# A helical minibinder on the strands of ribosomal protein bL21

The surface covered by the binder was a set of β-strands and adjoining loops on bL21, a protein of the bacterial large ribosomal subunit. It combined nonpolar side chains with polar groups and exposed backbone. All structures and binding outcomes described here were computational predictions, and none was measured experimentally.

Target sequence: MYAVVVTGGKQYKVTEGDVLFVEKLDAEVDAAIELDNVLAISKDNGEFVVGKPVVEGAKVTAKVLKQGKAKKVVVFKYKPKKHYRKKQGHRQPYTKIQIEKINA

Starting binder, 71 residues: GSSKYKALVKLYFDLIDRSQEIEPGDEEAIEELIREVEAAIKEAKEAGEDAEALAEYLTQLLENLREQRRQ

This is the structural model for those sequences.
């Protein structure tokens, strides 16, 4: 069973047990969260439900594994010295989550 | 009819899945996927009112891919 959910303005295709990196969510590590903006569900029997605009009553539960930041660009440059900077404008916050259950 | 709609829904699931697997900075993969999503939007709009929500989801995906391309 798969679901398509929206969080942080992005669409994610998920199944139970998936680990993914999403736009930052304001939740503590180890918290249980619900993603209730479900656009579509595909069942194992080949049946599907497409929302208009969402699949009503559908929810996806997940557990927060980590809050972090990452650079979006890979740069192959020699840097003779590493500089520490407390600036957030160039790193993208993310939340690492694990999908626990798709309630359709 | 309904068999075209089912094929479009399956295509949407495939396009979403592929969008999540593009390596950062892989411009060729992003461009190819954009072209496929654009074609899928056209097909969804031609399929009529029943596929209107699907066309909207595909349009959102297209906008996200175009943003990713700009970086």
């Amino acid at each position: 069973m798969y679901a398509v959910v929206v969080t942080g303005g992005k669409q994610y295709k998920v199944t139970e047990g998936d680990v993914l990196f999403v736009e930052k969510l304001d939740a503590e590590v180890d918290a249980a969260i619900e993603l209730d903006n479900v656009l579509a569900i595909s069942k194992d029997n080949g049946e599907f439900v497409v929302g208009k605009p969402v699949v009503e009553g559908a929810k996806v539960t997940a557990k927060v594994l980590k809050q972090g930041k990452a650079k979006k660009v890979v740069v192959f440059k020699y840097k003779p010295k590493k500089h520490y900077r407390k600036k957030q404008g160039h790193r993208q916050p993310y939340t690492k989550i694990q999908i626990e259950k798709i309630n359709a | 009819g309904s068999s075209k709609y089912k094929a479009l829904v399956k295509l949407y699931f495939d396009l979403i899945d592929r969008s999540q697997e593009i390596e950062p900075g892989d411009e060729e993969a992003i461009e190819e996927l954009i072209r496929e999503v654009e074609a899928a939007i056209k097909e969804a709009k031609e399929a009529g009112e029943d596929a209107e929500a699907l066309a909207e989801y595909l349009t959102q995906l297209l906008e996200n891919l175009r943003e990713q391309r700009r970086q």

From binder helix 1, Tyr5, Lys6 and Val9 lay against target Phe48, while Tyr12 and Phe13 met target Val4. Further along, Ile16, Asp17 and Gln20 reached the strand carrying target Lys13. From helix 3, Tyr57 and Asn64 formed hydrogen bonds to the target backbone.

Each candidate was made by changing the current lead, initially the starting binder, and was compared with it. Changes were carried forward only where stated.

## The rim of the interface

The candidate p.Asp50Glu/p.Gln60Gly ranked better than the starting binder. Binder position 50, in a loop, had no lasting contact with the target as either acidic residue. Position 60, in helix 3, only grazed target Gln11 before and after losing its side chain. The contacts did not explain the gain, and neither change could be credited separately. Both were carried forward in the current lead.

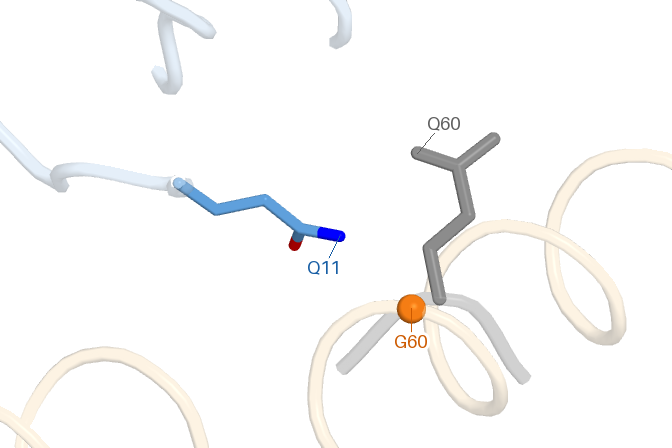
The p.Gln60Gly change near target Gln11, with the old side chain in gray, the new one in orange and target residues in blue. Each close-up shows one of several predicted models, with close polar atoms joined by dashes; a bond that most other predictions lack is treated as absent in the text.

With p.Pro24Arg, predicted binding was essentially unchanged. The proline, in a binder loop, had made no persistent contact, whereas the longer arginine reached target Val73. Binder Tyr57 also gained packing against target Pro53. These additions brought no evident benefit, and the current lead was retained.

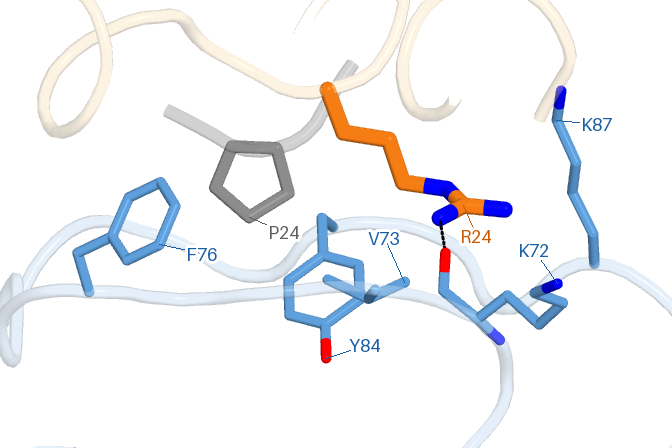
The p.Pro24Arg change with target Lys72, Val73, Phe76, Tyr84 and Lys87.

## Helix 1 on the sheet and its helix 3 neighbors

The pair p.Val9Gln/p.Glu67Met was predicted to impair binding severely. Gln9 in binder helix 1 still lay against target Phe48 and Val50, as valine had, while position 67 in helix 3 stayed clear of the target. Binder Lys10 replaced Lys6 against target Phe48, and binder Tyr57 and Asn64 lost hydrogen bonds to the backbone of target Leu39 and Gly9, respectively. A polar amide may have been poorly suited to this nonpolar patch, although the methionine could also have contributed.

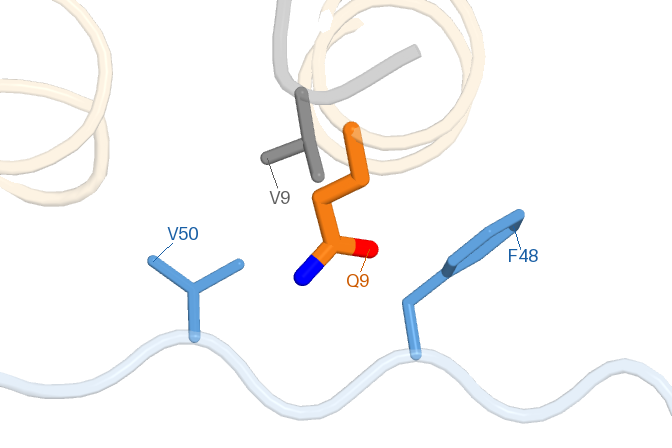
The p.Val9Gln change with target Phe48 and Val50.

On its own, p.Phe13Leu ranked far worse. In the current lead, this helix 1 ring packed against target Tyr2, Val4, Ala40 and Ser42. Leucine instead met target Lys13 and Phe48, and the binder shifted, with its Lys6, Val9 and Gln20 losing packing against target Phe48, Val50 and Lys13, respectively. Hydrophobicity alone thus seemed insufficient at a site that the broad, flat ring had covered.

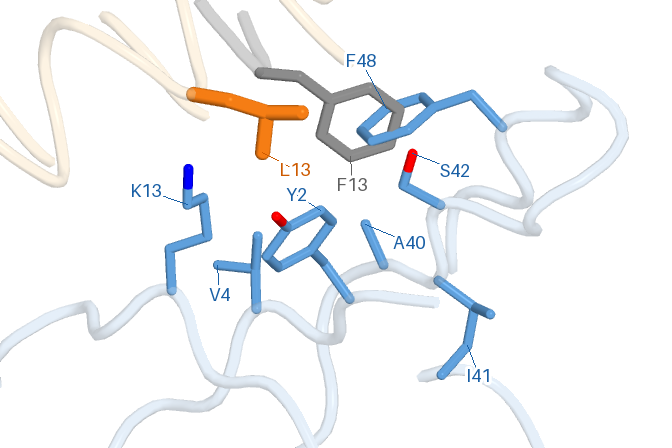
The p.Phe13Leu change with target Tyr2, Val4, Lys13, Ala40, Ile41, Ser42 and Phe48.

A large loss of predicted binding followed p.Glu27Val/p.Leu61Arg. Binder position 27, in helix 2, remained away from the target, and position 61, in helix 3, made only glancing contact with target Gln11 as either residue. The interface contacts offered no explanation. Replacing leucine with a charged residue might have disturbed the binder's own helical packing, but the two changes were not tested separately.

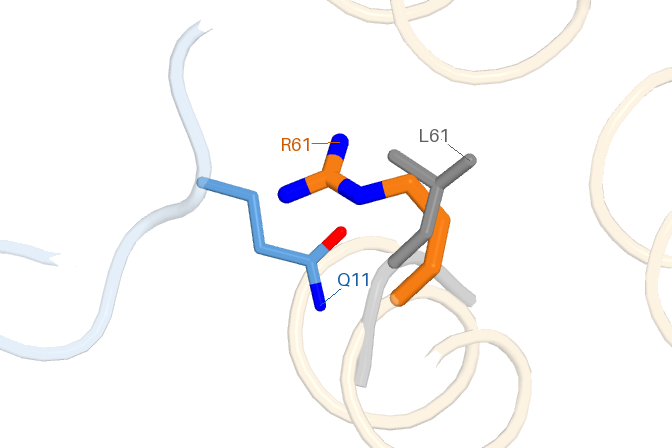
The p.Leu61Arg change near target Gln11.

The candidate p.Ile16Trp/p.Ala53Ile ranked worse than the current lead. Ile16 in binder helix 1 had packed against target Gln11 and Lys13. Tryptophan extended this to target Val4 and Tyr12 and formed a hydrogen bond with Gln11, while Ile53 in helix 3 merely brushed target Val50 and Gly51. However, the binder moved, its Asp17 left target Lys13, and its Asn64 lost the bond to target Gly9. The added bulk at one or both positions may have gained local contact at the expense of the overall fit.

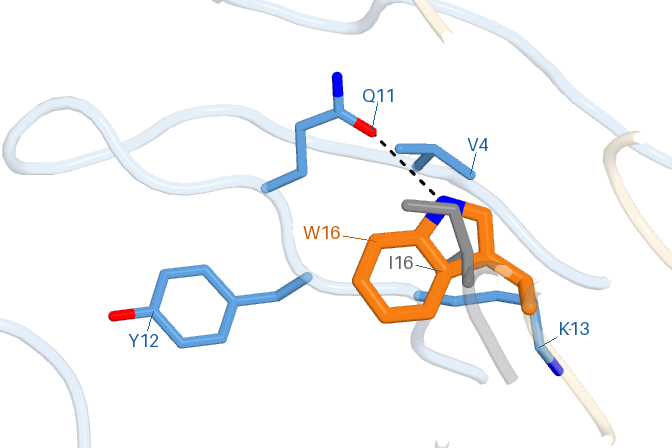
The p.Ile16Trp change with target Val4, Gln11, Tyr12 and Lys13.

For p.Phe13Ile, the prediction was a severe impairment of binding. Isoleucine kept contact with target Tyr2 and reached Phe48, but gave up Val4, Ala40 and Ser42. The binder again shifted, losing the hydrogen bonds from its Tyr12 to target Gln11 and from its Tyr57 to target Leu39. Like leucine, this branched side chain appeared unable to seat the helix as the ring did.

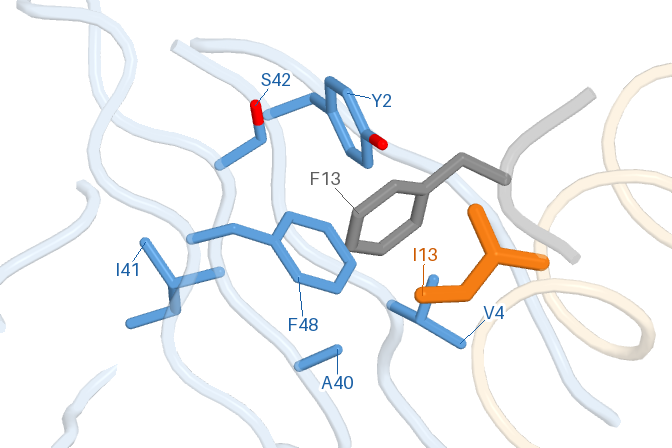
The p.Phe13Ile change with target Tyr2, Val4, Ala40, Ile41, Ser42 and Phe48.

Combining p.Ile16Asp/p.Leu61Ile gave a candidate that ranked far worse. No reliable bound arrangement was obtained, so new contacts could not be assigned. Binder Ile16 had rested against target Gln11 and Lys13, whose long side chains offer aliphatic surface as well as polar tips. Stripping water from an aspartate there could have been costly despite the nearby lysine, although an effect of binder Ile61 was not excluded.

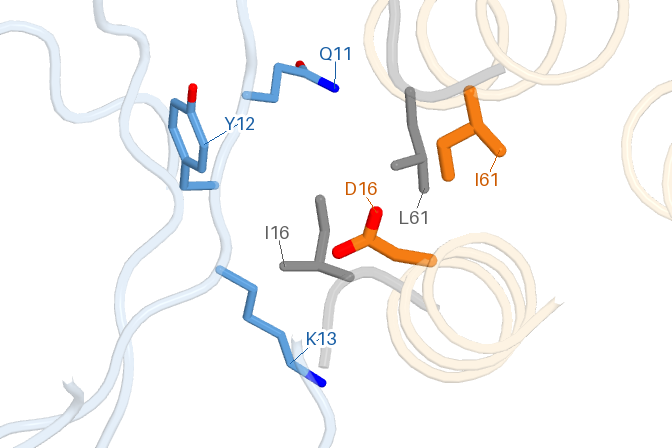
The p.Ile16Asp/p.Leu61Ile changes with target Gln11, Tyr12 and Lys13.

The pair p.Phe13Leu/p.Gln20Met was predicted to impair binding. Binder Leu13 touched target Tyr2 and Phe48 but missed Val4, Ala40 and Ser42. Further along helix 1, Met20 preserved the glutamine's packing against target Tyr12 and Lys13 without its hydrogen bond to the Lys13 backbone. The loss was smaller than with p.Phe13Leu alone, suggesting that methionine partly compensated and that this bond was dispensable in that setting.

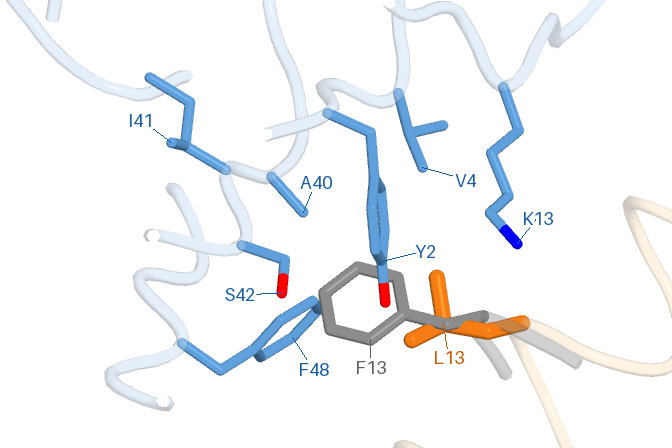
The p.Phe13Leu change with target Tyr2, Val4, Lys13, Ala40, Ile41, Ser42 and Phe48.

## Polar contacts and the flanks of the sheet

The single change p.Asn64His ranked worse. Asn64 in binder helix 3 had packed against target Lys10 and formed a hydrogen bond with the backbone of target Gly9. Histidine kept only the packing. The compact amide probably matched this loop backbone better than the larger ring could.

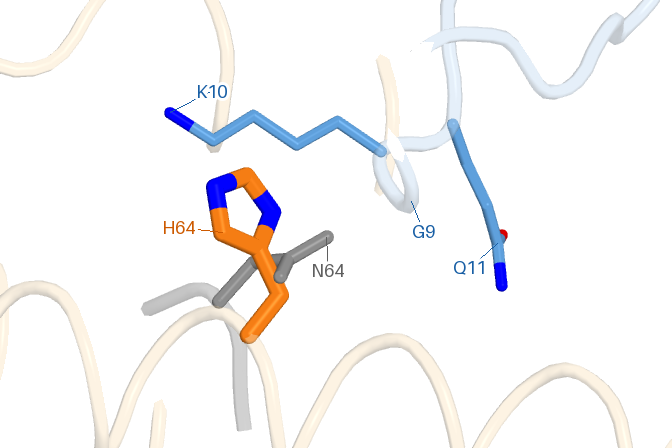
The p.Asn64His change with target Gly9, Lys10 and Gln11.

Predicted binding was greatly impaired by p.Phe13Asn/p.Gln20Glu. The complex could not be modelled with confidence. Asparagine removed the ring that had covered target Val4 and Ala40, while glutamate replaced the amide that had bonded to the backbone of target Lys13 with a charged group unable to donate a hydrogen bond. The earlier results at binder position 13 made the missing ring a plausible cause, without isolating it.

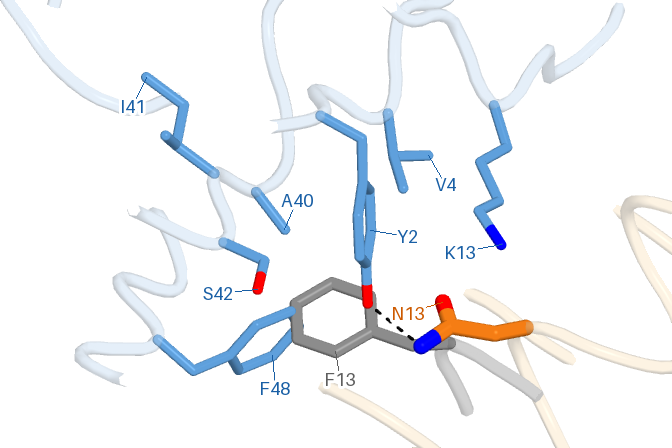
The p.Phe13Asn change with target Tyr2, Val4, Lys13, Ala40, Ile41, Ser42 and Phe48.

A candidate carrying p.Lys6Arg ranked about level with the current lead and was not carried forward. Lys6, early in binder helix 1, had packed against target Phe48, whereas arginine only skimmed Gly46 and Phe48. This suggested that close packing by the lysine contributed little.

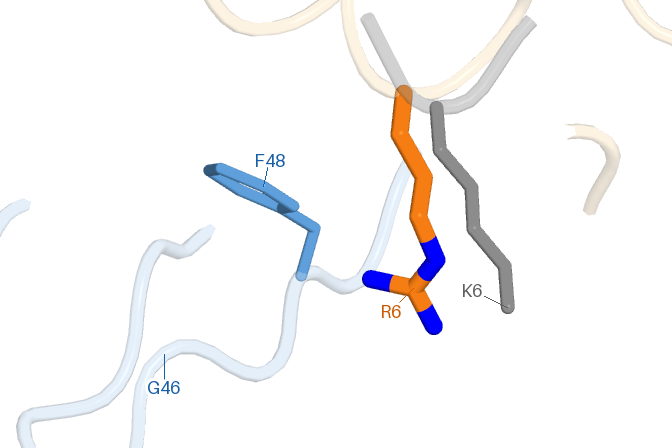
The p.Lys6Arg change with target Gly46 and Phe48.

## Helix 3 at the target loop and helix 1 alongside

The combination p.Tyr57Ala/p.Asn64His ranked worse. Binder Tyr57 had packed against target Leu39 and Val50 and formed hydrogen bonds with the backbone of Leu39, Gly51 and Pro53. Alanine retained only the bond from its own backbone to target Gln11, and binder His64 again lacked the bond to target Gly9. Since p.Asn64His alone had also ranked worse, the cost of removing the tyrosine remained uncertain.

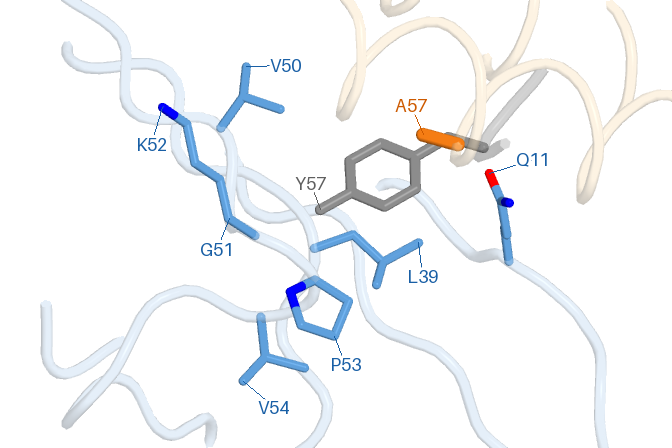
The p.Tyr57Ala change with target Gln11, Leu39, Val50, Gly51, Lys52, Pro53 and Val54.

The change p.Tyr57His was predicted to improve binding. Histidine preserved the tyrosine's hydrogen bonds and its packing against target Leu39, and exchanged contact with target Val50 for Pro53. Binder Ala53 now packed against target Lys52, binder Asn64 gained a bond to the backbone of target Gln11, and binder Ile16 traded target Gln11 for Val4. The smaller polar ring may have let helix 3 settle more favorably while still satisfying the exposed backbone. This candidate became the current lead.

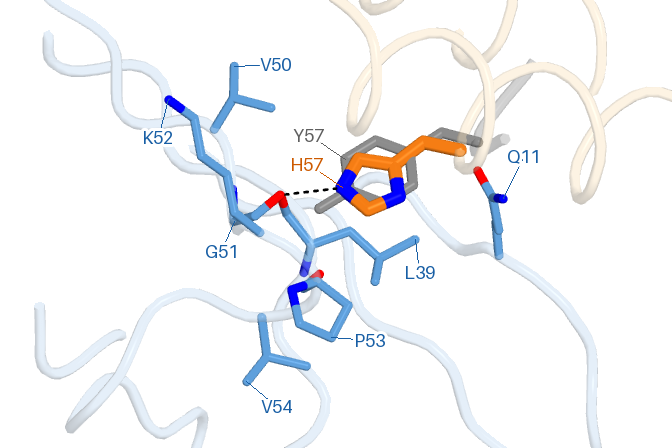
The p.Tyr57His change with target Gln11, Leu39, Val50, Gly51, Lys52, Pro53 and Val54.

Against that lead, p.Val9Asp/p.Ala53Asn ranked far worse. Binder Asp9 stayed against target Phe48 but lost Val50, while binder Asn53 added target Gly51 to the alanine's contact with Lys52. The bond from binder Asn64 to target Gln11 disappeared. As with glutamine, a polar side chain at position 9 probably mismatched the nonpolar patch, although both candidates carried a second change.

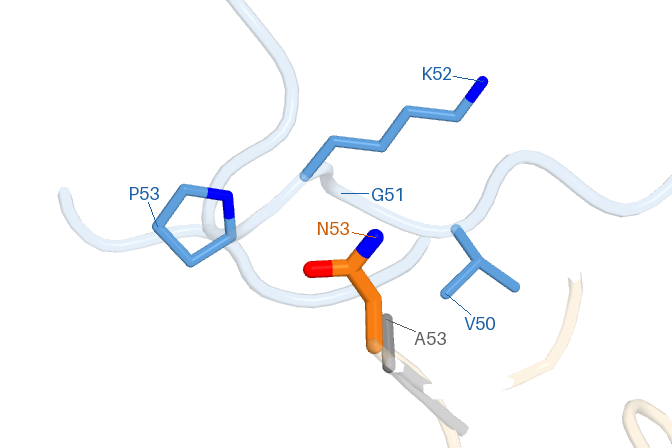
The p.Ala53Asn change with target Val50, Gly51, Lys52 and Pro53.

The candidate p.Ile16Val/p.Gln68Lys ranked better. Although smaller than isoleucine, binder Val16 kept target Val4 and Lys13 and added Gln11 and Tyr12. Binder Phe13 extended its packing to target Ala3 and Ile41, and binder Gln20 regained target Tyr12. Position 68 in helix 3 had no sustained contact as either residue. Valine may have allowed helix 1 to sit closer, though the lysine could have contributed indirectly. Both changes were carried forward.

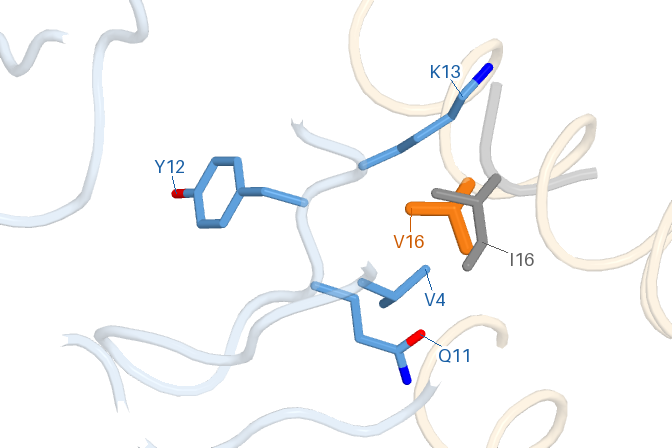
The p.Ile16Val change with target Val4, Gln11, Tyr12 and Lys13.

## The resulting interface

The best design overall carried p.Ile16Val/p.Asp50Glu/p.Tyr57His/p.Gln60Gly/p.Gln68Lys. It ranked far better than the starting binder, and its interface, which included a salt bridge from binder Asp17 to target Lys13, was predicted with confidence.

Final binder: GSSKYKALVKLYFDLVDRSQEIEPGDEEAIEELIREVEAAIKEAKEAGEEAEALAEHLTGLLENLREKRRQ

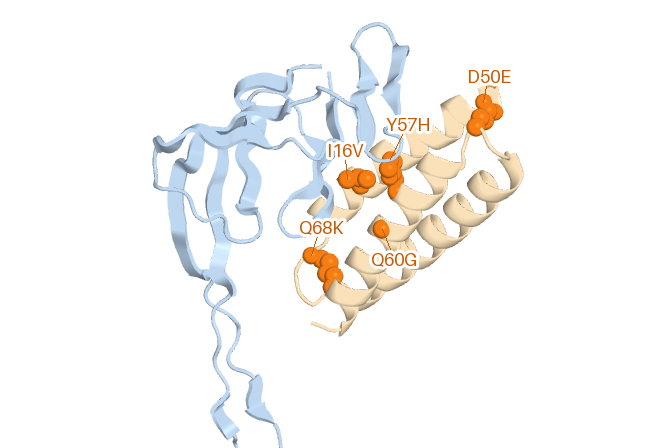
The whole final complex, with the target in pale blue, the binder in pale orange and side chains that differ from the start as orange spheres.

In helix 1, the predictions favored phenylalanine at binder position 13, spread over target Tyr2, Val4, Ala40 and Ser42. On evidence from paired changes, they also favored compact nonpolar residues on either side: position 9 against target Phe48 and Val50, and position 16 against target Val4 and Gln11 to Lys13. In helix 3, they favored side chains that could bond to exposed target backbone, with histidine at position 57 and asparagine at position 64.

The predicted outcomes argued against smaller replacements for binder Phe13 and against histidine at position 64. More tentatively, they disfavored polar residues at position 9, bulk or negative charge at position 16, and replacement of binder Leu61. Extra contacts alone were an unreliable guide, and the predictions favored side chains that fitted the sheet while preserving the hydrogen bonds from helix 3.